# Substitutions in a nanobody against a plant thioredoxin domain

The starting design is a nanobody modelled against the helices and an adjoining loop of the thioredoxin domain of Arabidopsis thaliana 5'-adenylylsulfate reductase-like 4.

Target: GVESDERPRFVAVTEGDERWLQIALDMIHKNKCDYVALLFYASWCPFSRSFRPSFDVISSLYSSIPHFAIKESSIKPSTLSKYGVHGFPTLLLLNSTMRARYRGTRMLDSLVAFYSDVTG

Starting design: QLQLVESGGGLVQAGGSLRLSCTASGRILLMGWFRQGPGKEREFVASIVSKIDRTYYADSVKGRFTISRDNAKNTLYLQMNSLKSEDTAVYYCAKIIFVPGDDPREFAKAADVWGKGTRVTVSS

This is the structural model for those sequences.
């Protein structure tokens, strides 16, 4: 095997909605990526606002994973419930078989540990 | 324990250049420079994420200062060009533990390990 840096790089966080959520899931099913990252956030929530800069940095560190930020007002409440989103911010890492929820803080070492533990 | 050691400070005339260095005793994901001028609070200058060279600058130094790093040496640099008297300060290297937003009160809270500082004096 040849290790290479030619895997897709996802340069920026995508602001998403219901449509983009489906696109993210399709990327996994079509084997375009092993994981996607979903940040559910609310602009009225101070914790969401204070978390977002760390999410932006972690997306650059894990550029093989597409990162989506999904604003609370751009998605149906039933969809939030389906993903178990009961508060903001909520960060999920998804692959084809599992859904992992981040329960930590905005600390970069904690985010790196989470991503490393989930993705191996 | 993690230690940060700054060097390269000194006296320089306005319009001149100076390069600061900060050597870390271990690997640090996010490092940055802060400064404290006479009678002022410590303020953010620049930061870099070590693995991806993503950089952030305070508006007051953008275009004049360049942050960079040498991972093999665990060393952070700050190239300061077109220096102004307003740049006179003690410059501190720091480990940054979360990315601060746009709130100046959070800049110092974002750092948990500080160097001793290196003095830069810009004469007119």
């Amino acid at each position: 095997g040849v290790e290479s840096d030619e895997r897709p790089r996802f340069v920026a966080v995508t602001e998403g909605d219901e449509r983009w959520l489906q696109i993210a899931l399709d990327m996994i099913h079509k084997n375009k990526c092993d994981y996607v990252a979903l940040l559910f956030y609310a602009s009225w929530c101070p914790f969401s606002r204070s978390f977002r800069p760390s999410f932006d940095v972690i997306s650059s560190l894990y550029s093989s994973i597409p990162h989506f930020a999904i604003k609370e007002s751009s998605i149906k409440p039933s969809t939030l419930s389906k993903y178990g989103v009961h508060g903001f911010p909520t960060l999920l890492l998804l692959n084809s078989t599992m859904r992992a929820r981040y329960r930590g803080t905005r600390m970069l070492d904690s985010l790196v540990a989470f991503y490393s533990d989930v993705t191996g | 324990q993690l230690q940060l050691v700054e060097s390269g400070g000194g006296l320089v005339q306005a319009g001149g250049s100076l390069r600061l260095s900060c050597t870390a005793s271990g690997r640090i994901l996010l490092m940055g420079w802060f400064r404290q001028g006479p009678g002022k609070e410590r303020e953010f200058v620049a930061s870099i994420v070590s693995k991806i060279d993503r950089t952030y600058y305070a508006d007051s130094v953008k275009g004049r200062f360049t942050i960079s790093r040498d991972n093999a040496k665990n060393t952070l640099y700050l190239q300061m060009n077109s220096l102004k008297s307003e740049d006179t300060a003690v410059y501190y290297c720091a480990k940054i533990i979360f990315v601060p937003g746009d709130d100046p009160r959070e800049f110092a809270k974002a750092a948990d390990v500080w160097g001793k500082g290196t003095r830069v004096t810009v004469s007119s």

Numbering is sequential along each chain, with no antibody scheme. Binder Leu29, Val49, Ile52, Arg54 and Tyr56 meet the target helix around Asp56 to Leu61. Binder Leu30, Lys95, Ile97, Phe98 and Glu106 meet target Arg106 to Asp109, and binder Val99 spans both patches.

All structures and changes in binding here are computed, and none has been checked by measurement. Each mutant is built on and compared with the incumbent, the best design so far.

## Mutant 1

Q: Binder Lys51 grazes target Leu61, while binder Arg54 hydrogen-bonds to target Ser60 and the Asp56 backbone. What is the effect of lysine 51 to histidine plus arginine 54 to methionine?

A: Negative, by prediction, and no reliable pose emerges. Methionine cannot make arginine's side-chain hydrogen bonds, a plausible cost, but either substitution could be responsible.

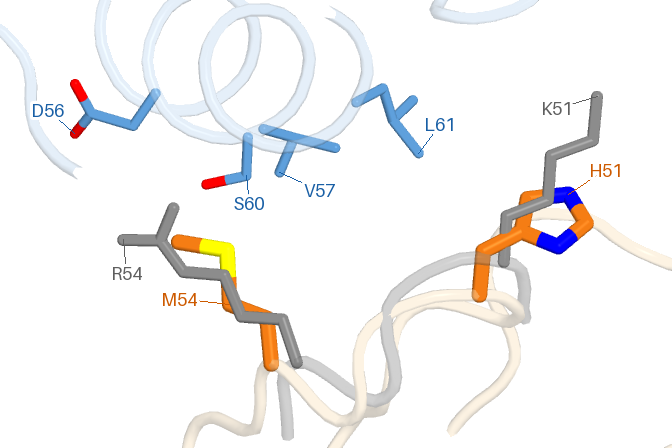
Lysine 51 to histidine and arginine 54 to methionine near target Asp56, Ser60 and Leu61, with old side chains gray, new ones orange and target residues blue. Here and below, any dashes link polar atoms that lie close in one sampled model; the discussion ignores those that don't recur across predictions.

## Mutant 2

Q: Binder Leu29 rests against target Leu61. Would leucine 29 to methionine hurt binding?

A: Yes, it is predicted to hurt. The mutant's placement is uncertain, though branched leucine may fit this hydrophobic spot better than flexible methionine.

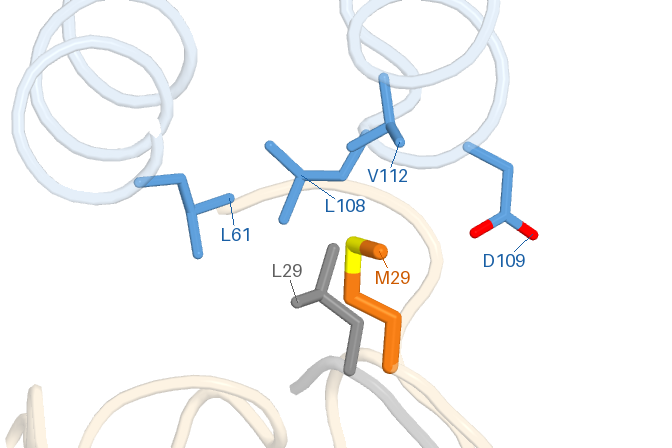
Leucine 29 to methionine near target Leu61, Leu108, Asp109 and Val112.

## Mutant 3

Q: Binder Val49 also touches target Leu61. Does the valine 49 to isoleucine mutant gain or lose affinity?

A: Neither; predicted affinity is about the same, so the incumbent stays. Ile49 touches target Val57 instead, binder Tyr56 loses that contact, and binder Lys51 settles against target Leu61. These exchanges may cancel out.

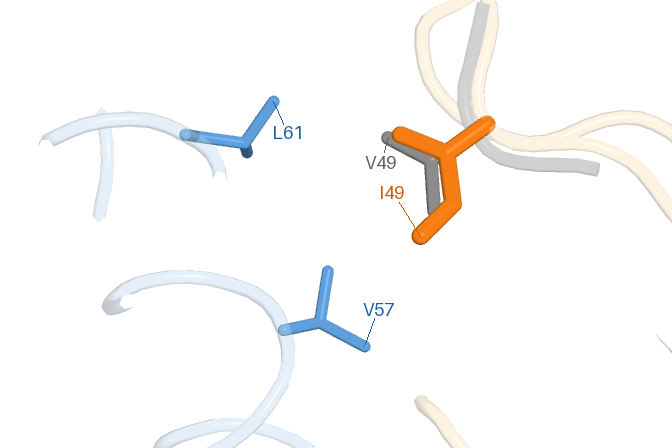
Valine 49 to isoleucine near target Val57 and Leu61.

## Mutant 4

Q: Binder Ile97 lies against target Met107 and shares a backbone-to-backbone hydrogen bond with target Leu108. What is the effect of isoleucine 97 to leucine?

A: Positive, as computed, and Leu97 is carried forward. Both interactions persist, although binder Val49, Tyr56 and Val99 lose their packing against target Leu61, Val57 and Ser54, respectively. Leucine's branching may fit more comfortably, but the contacts do not explain the gain.

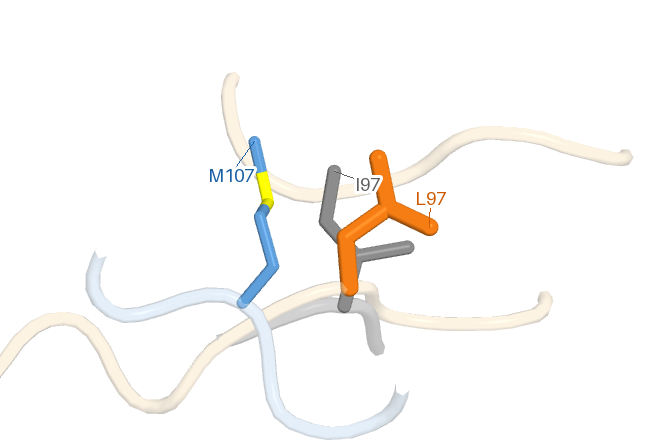
Isoleucine 97 to leucine beside target Met107.

## Mutant 5

Q: Binder Pro104 makes no lasting contact with the target. Would proline 104 to threonine hurt binding?

A: No, it is expected to help, and Thr104 joins the incumbent. Threonine makes no lasting contact either, so the benefit may be indirect, perhaps from freeing the loop of proline's backbone constraint.

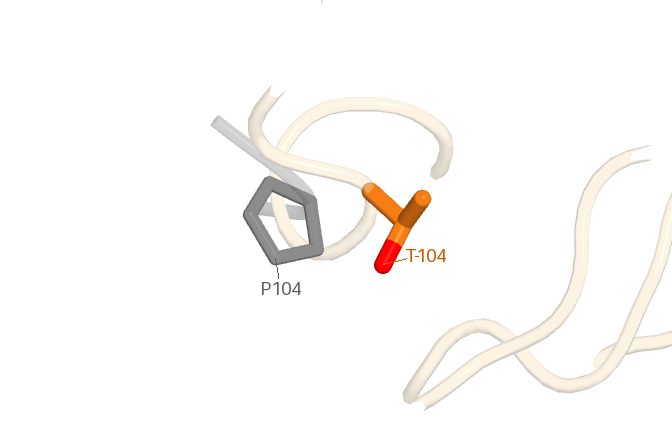
Proline 104 to threonine, with no target residue close enough to draw.

## Mutant 6

Q: Binder Phe98 leans on target Arg106 and Met107, while binder Asp102 has no regular target partner. Does phenylalanine 98 to aspartate plus aspartate 102 to asparagine raise or lower affinity?

A: It lowers predicted affinity sharply. Asp98 still touches Arg106 and forms a salt bridge with it but loses Met107, while Asn102 remains unengaged. The charge pair probably cannot replace the ring's packing, though this mutant does not separate the two substitutions.

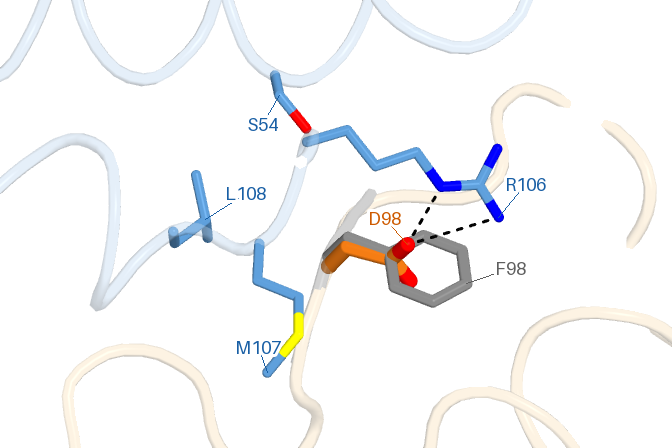
Phenylalanine 98 to aspartate near target Arg106 and Met107.

## Mutant 7

Q: Binder Lys95 forms a salt bridge with target Asp109. What is the effect of lysine 95 to arginine?

A: Negative, in the prediction. Arg95 keeps the charge but has no stable target contact, suggesting that its bulkier tip suits the geometry less well.

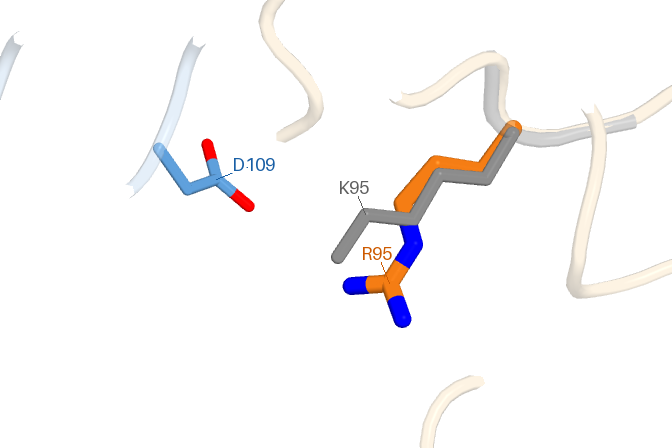
Lysine 95 to arginine near target Asp109.

## Mutant 8

Q: Binder Val99 touches target Pro53 and makes a backbone hydrogen bond to target Ser54. Would valine 99 to serine weaken binding?

A: Yes, weaker binding is predicted. Both contacts survive, so they do not explain the decline. Small, polar serine may cover this largely hydrophobic patch less well.

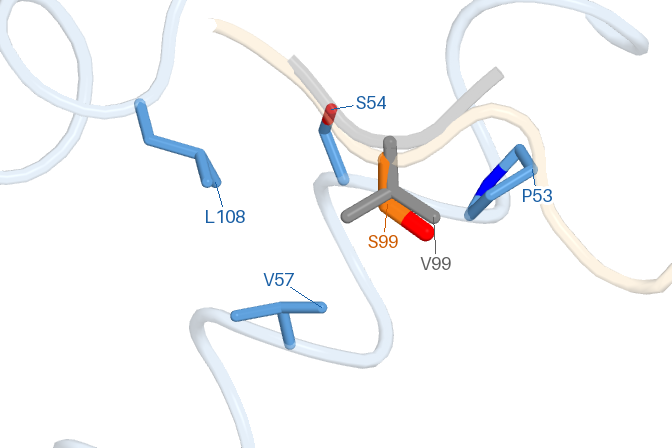
Valine 99 to serine near target Pro53, Ser54, Val57 and Leu108.

## Mutant 9

Q: Binder Phe98 sits against target Arg106 and Met107. Does phenylalanine 98 to aspartate, on its own, gain or lose affinity?

A: It loses a great deal of predicted affinity, and no dependable pose is found. This substitution is therefore damaging even without Asn102, probably because it removes the aromatic surface.

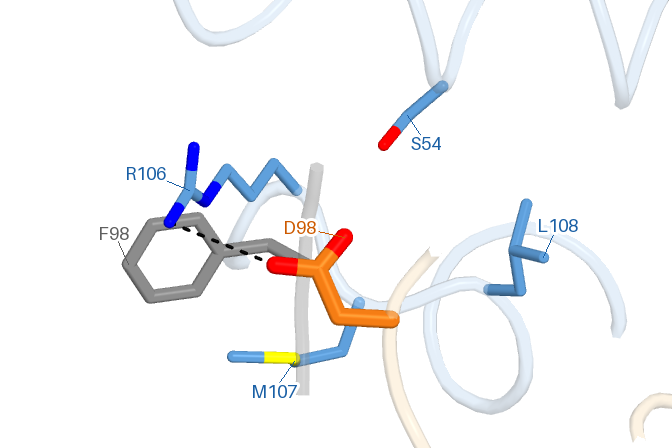
Phenylalanine 98 to aspartate amid target Ser54, Arg106, Met107 and Leu108.

## Mutant 10

Q: Binder Lys95 pairs with target Asp109, and binder Leu97 meets target Met107 and the Leu108 backbone. What is the effect of lysine 95 to tyrosine plus leucine 97 to isoleucine?

A: Strongly negative, as computed, with the pose left uncertain. Tyrosine cannot form the salt bridge, and isoleucine reverses an earlier gain, so both may contribute.

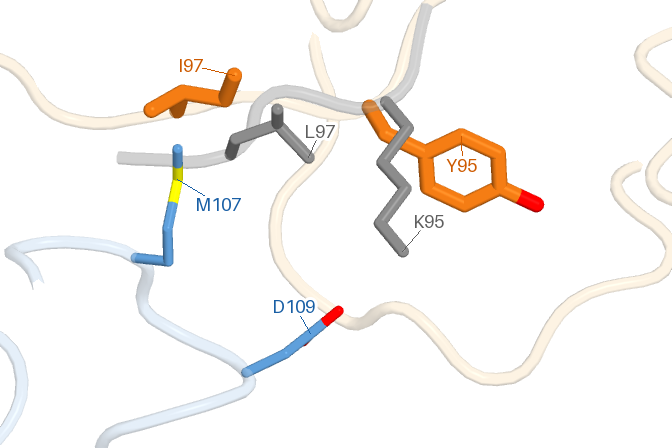
Lysine 95 to tyrosine and leucine 97 to isoleucine, laid onto the incumbent's pose, near target Met107 and Asp109.

## Mutant 11

Q: In the incumbent, binder Arg54 hydrogen-bonds to target Ser60. Would arginine 54 to asparagine hurt binding?

A: Yes, it is predicted to hurt badly. Asn54 has no persistent target contact, probably because it is too short. A salt bridge returns between binder Glu106 and target Arg106 but does not make up the loss.

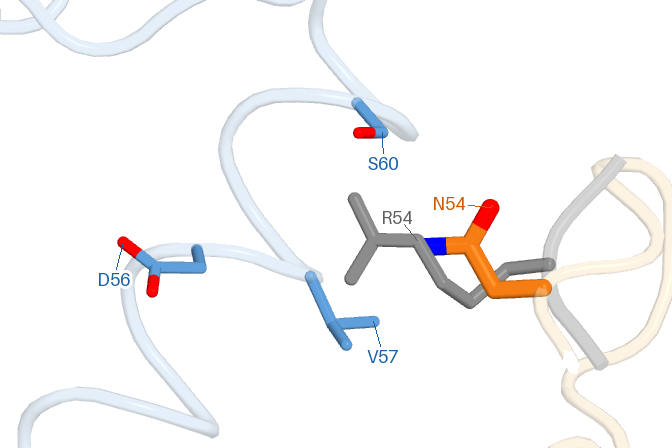
Arginine 54 to asparagine near target Asp56, Val57 and Ser60.

## Mutant 12

Q: The ring of binder Phe98 meets target Arg106 and Met107. Does the phenylalanine 98 to glycine mutant gain or lose affinity?

A: It is expected to lose heavily, and it cannot be placed reliably. Glycine adds no charge, which suggests that the missing ring also accounts for much of aspartate's cost.

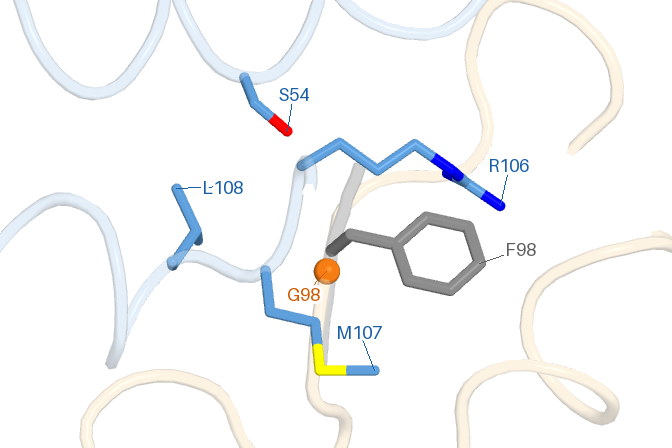
Phenylalanine 98 to glycine near target Arg106 and Met107.

## Mutant 13

Q: Binder Leu97 and Phe98 together contact target Arg106, Met107 and Leu108. What is the effect of leucine 97 to threonine plus phenylalanine 98 to aspartate?

A: Very negative, by prediction. Thr97 retains leucine's contacts, while Asp98 forms a salt bridge with Arg106 and loses Met107. Asp98 alone already brings a large loss, so threonine's share is unclear.

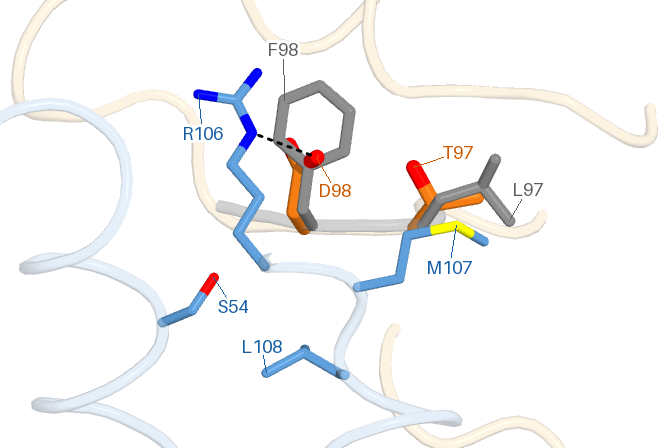
Leucine 97 to threonine and phenylalanine 98 to aspartate near target Arg106, Met107 and Leu108.

## Mutant 14

Q: Binder Ile52 touches target Ser60 and Leu61, and binder Val99 meets target Pro53 and Ser54. Would isoleucine 52 to leucine plus valine 99 to tyrosine hurt binding?

A: Yes, modelled binding is far weaker, with no trustworthy pose. Tyrosine may crowd the helix, but the altered branching at binder position 52 could also matter.

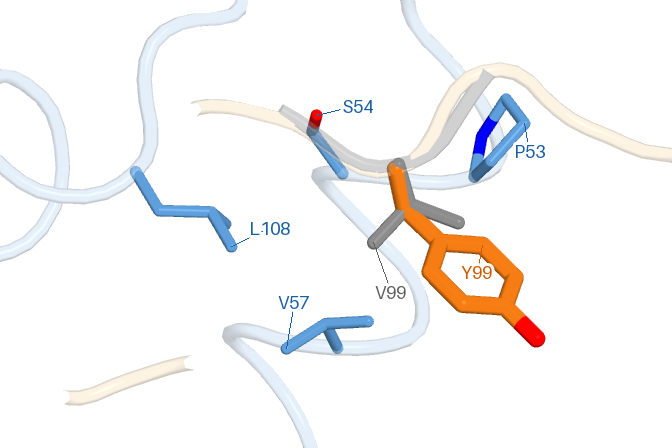
Valine 99 to tyrosine near target Pro53, Ser54, Val57 and Leu108.

## Mutant 15

Q: Binder Phe98 contacts target Arg106 and Met107, while binder Ala108 has no consistent target contact. Does phenylalanine 98 to tyrosine plus alanine 108 to valine raise or lower affinity?

A: It raises predicted affinity, and both substitutions are kept. Tyr98 preserves the ring's packing and adds a hydrogen bond to Arg106. Binder Val99 regains packing against target Ser54, while binder Val108 stays unengaged. The new hydrogen bond is a plausible cause, but neither substitution is tested alone.

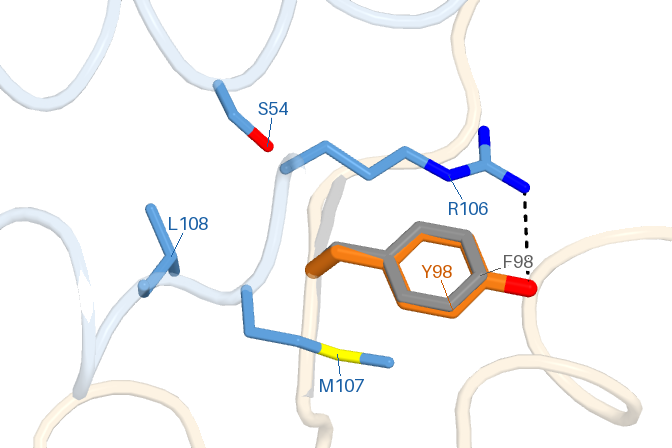
Phenylalanine 98 to tyrosine near target Arg106 and Met107.

## What this target wants from a binder

Mutant 15 is the best design overall and is predicted to bind far better than the start. It carries isoleucine 97 to leucine, phenylalanine 98 to tyrosine, proline 104 to threonine and alanine 108 to valine.

Final design: QLQLVESGGGLVQAGGSLRLSCTASGRILLMGWFRQGPGKEREFVASIVSKIDRTYYADSVKGRFTISRDNAKNTLYLQMNSLKSEDTAVYYCAKILYVPGDDTREFVKAADVWGKGTRVTVSS

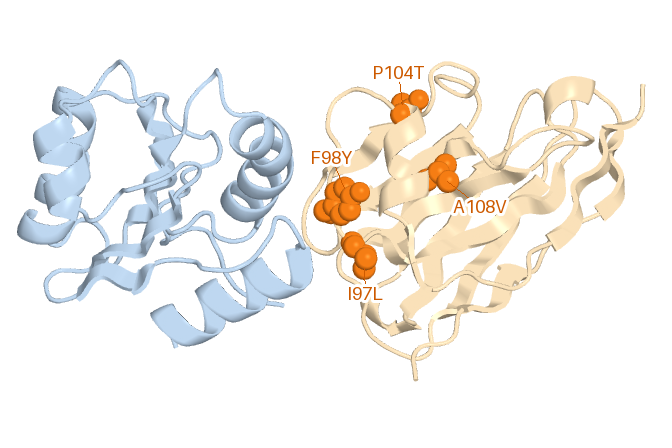
The final complex, with the target pale blue, the binder pale orange and side chains that differ from the start as orange spheres.

The confidently modelled interface covers two patches. Against target Arg106 to Asp109, the predictions favor a binder with lysine at 95 for the salt bridge, leucine at 97 for packing beside the backbone hydrogen bond, and an aromatic ring at 98. Binder Leu29 and Leu30 cover target Leu108.

Along the target helix from Pro53 to Leu61, they favor branched hydrophobic side chains on the binder: Leu29, valine or isoleucine at 49, Ile52 and a compact Val99. Long, polar binder Arg54 reaches target Ser60. Away from the contacts, they prefer threonine to proline at binder position 104, while Val108 is supported only together with Tyr98.

The predictions argue against removing the binder's ring at 98, shortening Arg54 or putting serine at 99. Even conservative substitutions, such as arginine at 95 or methionine at 29, lower predicted affinity, suggesting that shape and reach matter here alongside charge and hydrophobicity.